The target is the urease accessory protein UreF from Staphylococcus aureus.

Target sequence: ETYMQRNVIHDEQTFIAWLKMFLTEQLTYSDGLAMRLVYDALENNDAQKVLKIDKLLFVQNLPKETRVGAKQMGTRMVKLALELYDSEWITWYHQQMKEKHAKLNPAICFTMLGHHLGVDIETIIDYYLYQNVS

Starting nanobody, numbered sequentially along the chain: QVQLVESGGGLVQAGGSLRLSCVVSGSLSSVIAAGWYRQAPGKQRELVAAIFSSGGTSYVDSVKGRFTISKDNAKKTVYLQMNSLKPEDTADYFCNLIFSSKGEGSVWGQGTQVTVSS

All structures and changes in binding described here are computed, not measured, and come from a model that evaluates predicted interfaces.

The first design carries G105Q in CDR3, and predicted binding is essentially unchanged. Gly105 only grazes the target's Gln95, and the glutamine adds an equally marginal contact with target Lys98. The position can evidently hold a side chain, but the starting nanobody remains the working design.

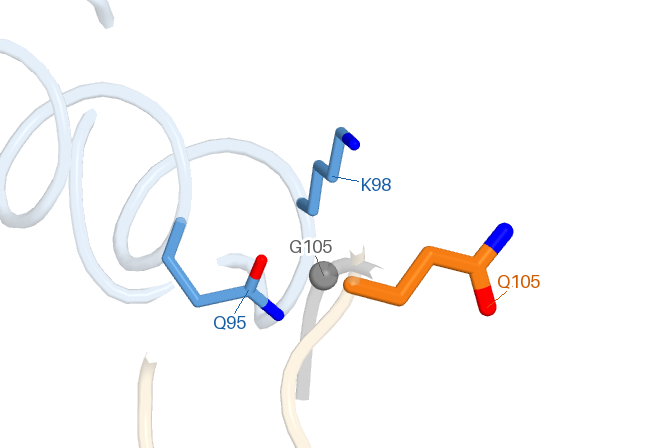
G105Q beside target Gln95 and Lys98, with the old side chain in gray, the new one in orange and target residues in blue. These views use one predicted model apiece and draw its polar contacts as dashes; a bond that most other predictions lack is treated as absent in the text.

Combining F99L and S106D in CDR3 makes predicted binding much weaker. Phe99 lies at the margin of target Thr91, whereas Ser106 rests against target Gln95 and hydrogen-bonds to both it and Glu99. The variant has no reliable placement on UreF. Repulsion between the new aspartate and Glu99 is plausible, but the effects of the two mutations cannot be separated.

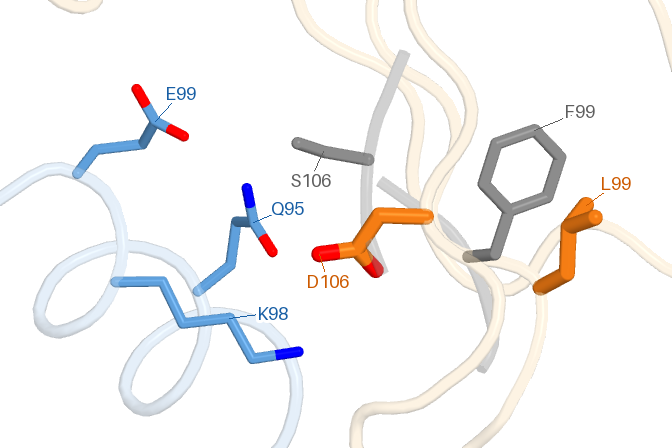
S106D and F99L with target Gln95, Lys98 and Glu99.

The next design pairs S54Y in CDR2 with S106T, and it too is predicted to bind far more weakly. Both serines hydrogen-bond to the target, Ser54 to Glu88 and Ser106 to Gln95 and Glu99. The replacements keep a hydroxyl but change its reach or surroundings, which may disturb these bonds. No dependable pose shows whether one or both are responsible.

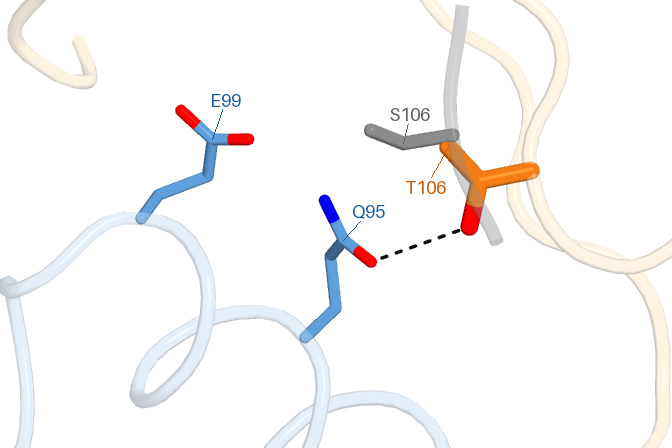
S106T with target Gln95 and Glu99.

With N96L, at the base of CDR3, predicted binding weakens sharply. Asn96 has no persistent contact with UreF and the variant cannot be placed with confidence, so the contacts do not explain the loss. The asparagine may help support the shape of the loop.

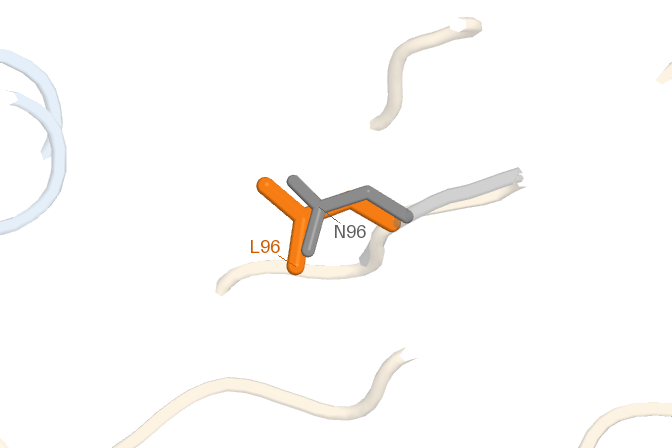
N96L, with no target residue close enough to draw.

S106F on its own gives much weaker predicted binding. Phenylalanine cannot make the serine's hydrogen bonds to target Gln95 and Glu99. Its own contacts are uncertain, but a reasonable inference is that this polar patch is poorly served by a side chain with no hydrogen-bonding group.

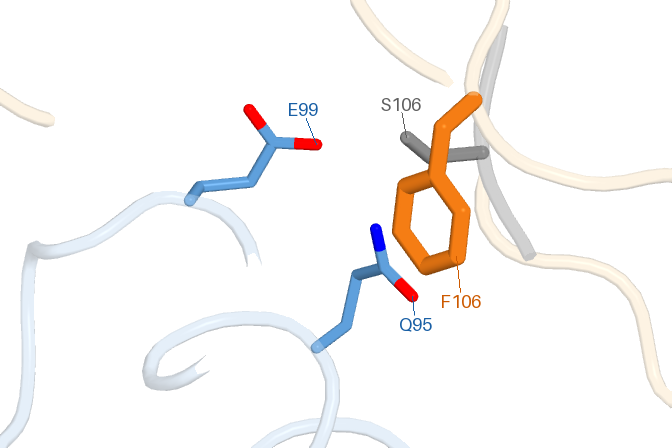
S106F laid onto the working design's pose, with target Gln95 and Glu99.

In CDR2, Y59W leaves predicted binding about where it was. Tyr59 brushes target Gln48, and tryptophan brushes Asp46 as well. Neither ring engages the surface closely, and the mutation is not kept.

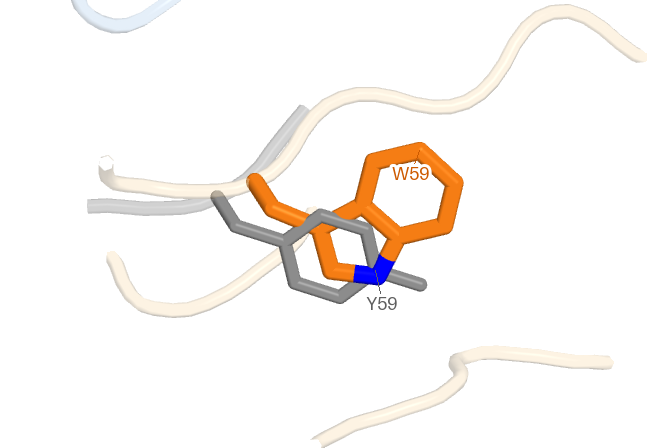
Y59W, shown without target residues.

Predicted binding is far weaker with I98Q in CDR3. Ile98 lies against Gln95 on a target helix, while the glutamine variant finds no convincing pose. Although Gln95 has a polar tip, its methylene groups offer a nonpolar surface, which probably suits a branched hydrocarbon better than a flexible amide.

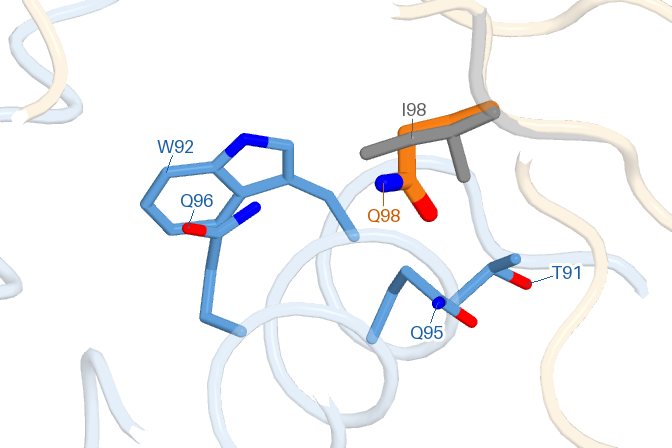
I98Q laid onto the working design's pose, with target Thr91, Trp92, Gln95 and Gln96.

Further along CDR3, S101D weakens predicted binding. Ser101 sits against target Leu82, and the aspartate's contacts cannot be assigned reliably. Bringing a carboxylate near a leucine may strip water from the charge without providing a partner in return.

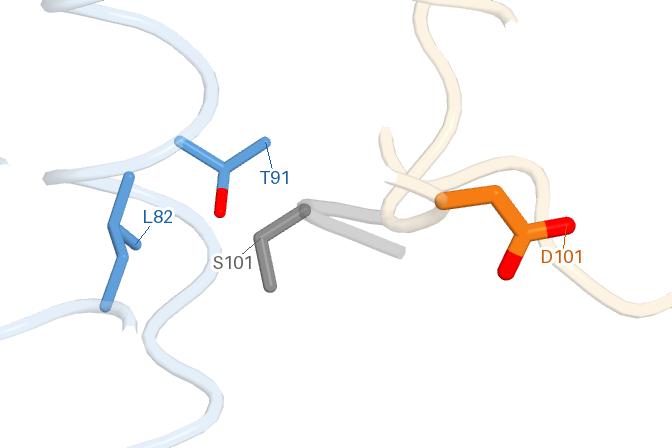
S101D laid onto the working design's pose, with target Leu82 and Thr91.

The CDR2 mutation F52V leads to much weaker predicted binding. Phe52 nestles against two target tryptophans, Trp89 and Trp92. The variant has no trustworthy pose, but valine is probably too short to cover this aromatic patch, despite being hydrophobic.

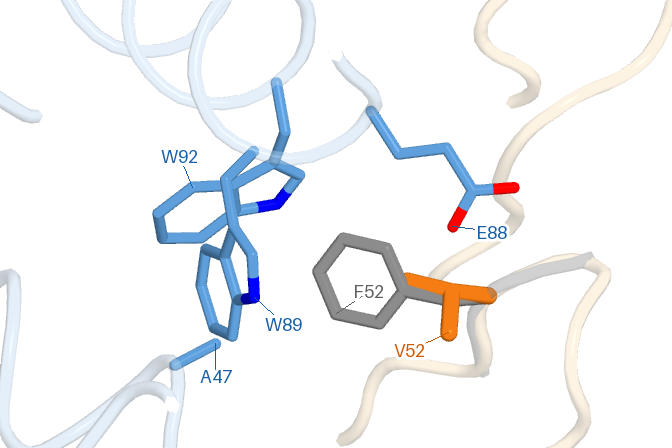
F52V laid onto the working design's pose, with target Ala47, Glu88, Trp89 and Trp92.

A design with S106Q is predicted to bind more weakly. In principle glutamine could replace the serine's hydrogen bonds to target Gln95 and Glu99, yet no well-defined complex emerges. Polarity alone seems insufficient here, and the kind and placement of the polar group may matter.

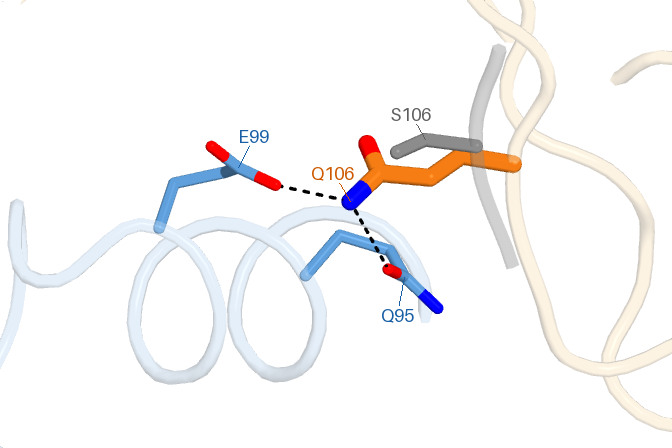
S106Q with target Gln95 and Glu99.

G105P greatly weakens predicted binding. The glycine's faint contact with target Gln95 hardly accounts for this, and the variant's pose is uncertain. Since glutamine is tolerated here, the likelier cause is proline's constraint on the CDR3 backbone.

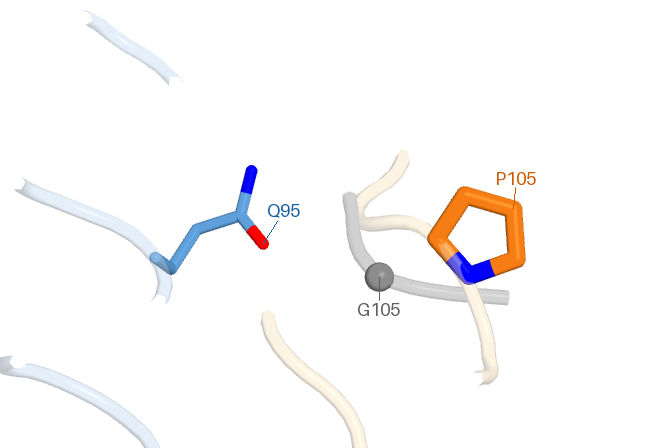
G105P with target Gln95.

S30N, in CDR1, makes no appreciable difference to predicted binding. Neither serine nor asparagine keeps a contact with UreF, consistent with a position outside the interface. The working design is still the starting sequence.

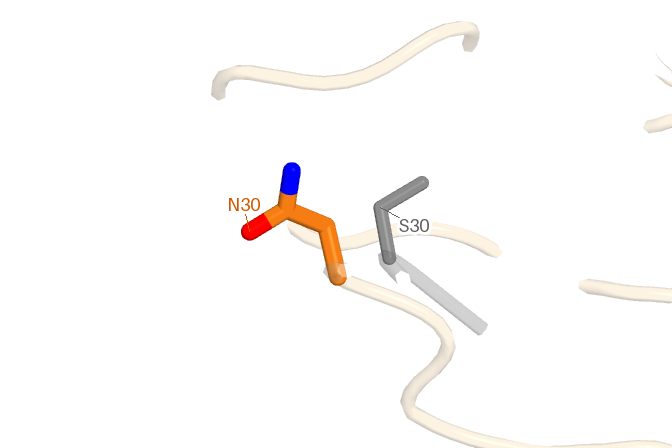
S30N, with no target residue close enough to draw.

Together, T57V in CDR2 and S101T in CDR3 leave predicted binding much the same. Valine skims target Asn45 just as Thr57 does, while Thr101 loses the serine's contact with target Leu82. The mutations could each be neutral or could offset one another, and neither is retained.

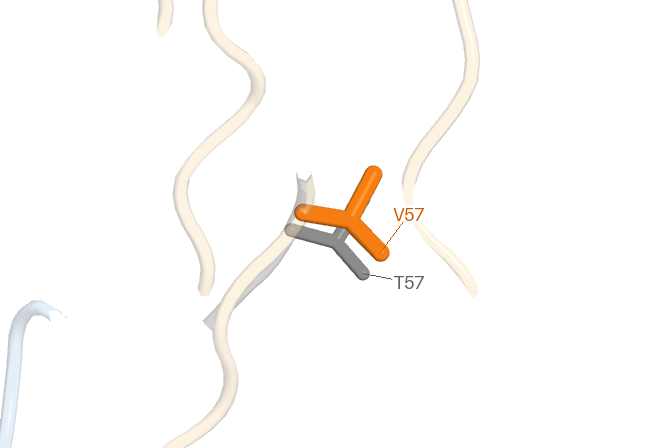
T57V, shown without target residues.

With T57I alone, predicted binding is stronger, and this becomes the working design. Isoleucine, like threonine, makes only glancing contact with target Asn45, so the contacts leave the gain unexplained.

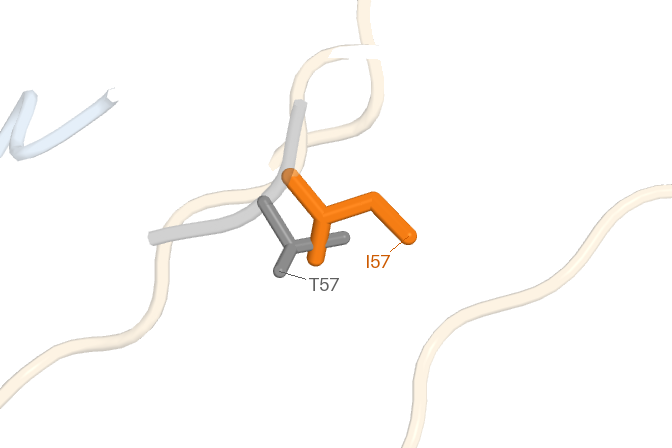
T57I, shown without target residues.

Adding S53R in CDR2 strengthens predicted binding further. Ser53 hydrogen-bonds to target Glu88, whereas the longer, positively charged arginine forms a salt bridge with Asp86 in the neighbouring target loop. Charge complementarity with this acidic patch is the likely benefit. The working design now carries T57I and S53R.

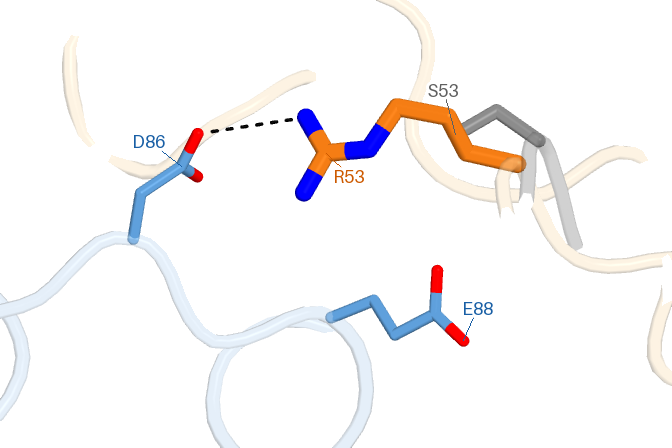
S53R with target Asp86 and Glu88.

The CDR3 pair G105D and S106Y gives stronger predicted binding, and both mutations join the working design. Asp105 gives up the glycine's faint contact with target Gln95 and has no steady partner on UreF. Ser106, at this stage, touches and hydrogen-bonds to Gln95 alone. Tyr106 instead lies across target Gln95, Lys98 and Glu99 and hydrogen-bonds to Glu99. Elsewhere, binder Lys102 gains a backbone hydrogen bond to target His94, and binder Ile32 loses its contact with target Trp92. A ring bearing a hydroxyl may provide the combination of packing and polar contact that phenylalanine cannot. However, S106Y is never tested alone, and S106F is made in a different background, so the gain belongs to the pair.

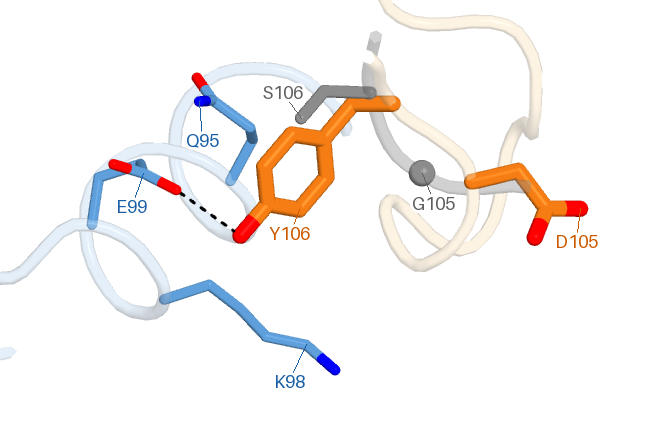
S106Y and G105D with target Gln95, Lys98 and Glu99.

When G56F and S58L are introduced into CDR2, predicted binding becomes much weaker, and neither is kept. Gly56 scarcely reaches target Asn45, but Ser58 hydrogen-bonds to the target backbone at Asn45 and Ala47. Leucine lacks the hydroxyl for those bonds, and phenylalanine may crowd or strain a turn suited to glycine. With no reliable pose, either explanation remains possible.

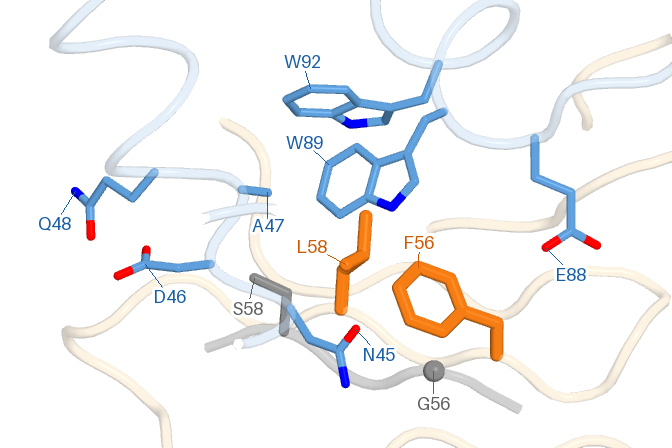
S58L and G56F with target Asn45, Asp46, Ala47, Gln48, Glu88, Trp89 and Trp92.

The best design overall carries S53R, T57I, G105D and S106Y. Its predicted binding is much stronger than that of the starting nanobody, and its interface is modelled with confidence.

Final sequence: QVQLVESGGGLVQAGGSLRLSCVVSGSLSSVIAAGWYRQAPGKQRELVAAIFRSGGISYVDSVKGRFTISKDNAKKTVYLQMNSLKPEDTADYFCNLIFSSKGEDYVWGQGTQVTVSS

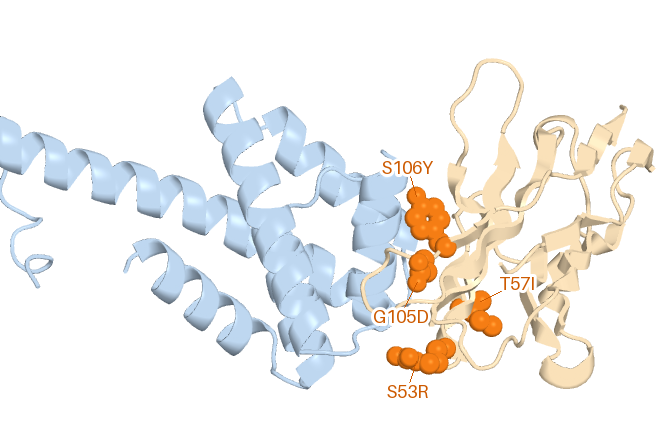
The final complex, with UreF in pale blue, the nanobody in pale orange and the side chains changed by S53R, T57I, G105D and S106Y as orange spheres.

The predictions favor a binder that covers UreF's helical surface from Glu88 to Glu99 with both close packing and well-placed polar groups. They prefer an aromatic ring at binder position 52, against target Trp89 and Trp92, and a nonpolar side chain at 98, against Trp92 and Gln95. At the acidic end of this surface, the binder's Arg53 pairs with target Asp86 while its Ser54 hydrogen-bonds to Glu88. At the other end, the favored binder has Tyr106, accompanied by Asp105, spanning target Gln95, Lys98 and Glu99. Isoleucine is preferred at binder position 57 for reasons the contacts do not reveal.

Around this core, the binder's Ser58 offers a small hydroxyl to the target backbone. Its framework residues also take part, although none is tested by mutation: Tyr37 meets target Gln96 and His101, Arg45 meets His101, Val60 and Asp61 meet Gln48, and Trp108 meets Glu99.

On the binder, the predictions disfavor shrinking Phe52 to valine, glutamine at 98, aspartate at 101, proline at 105, and phenylalanine or glutamine at 106. Paired mutations also suggest caution with bulky residues at 54, 56 and 58. Finally, they favor keeping Asn96 over leucine, a sign that a residue with no steady target contact is not necessarily free to change.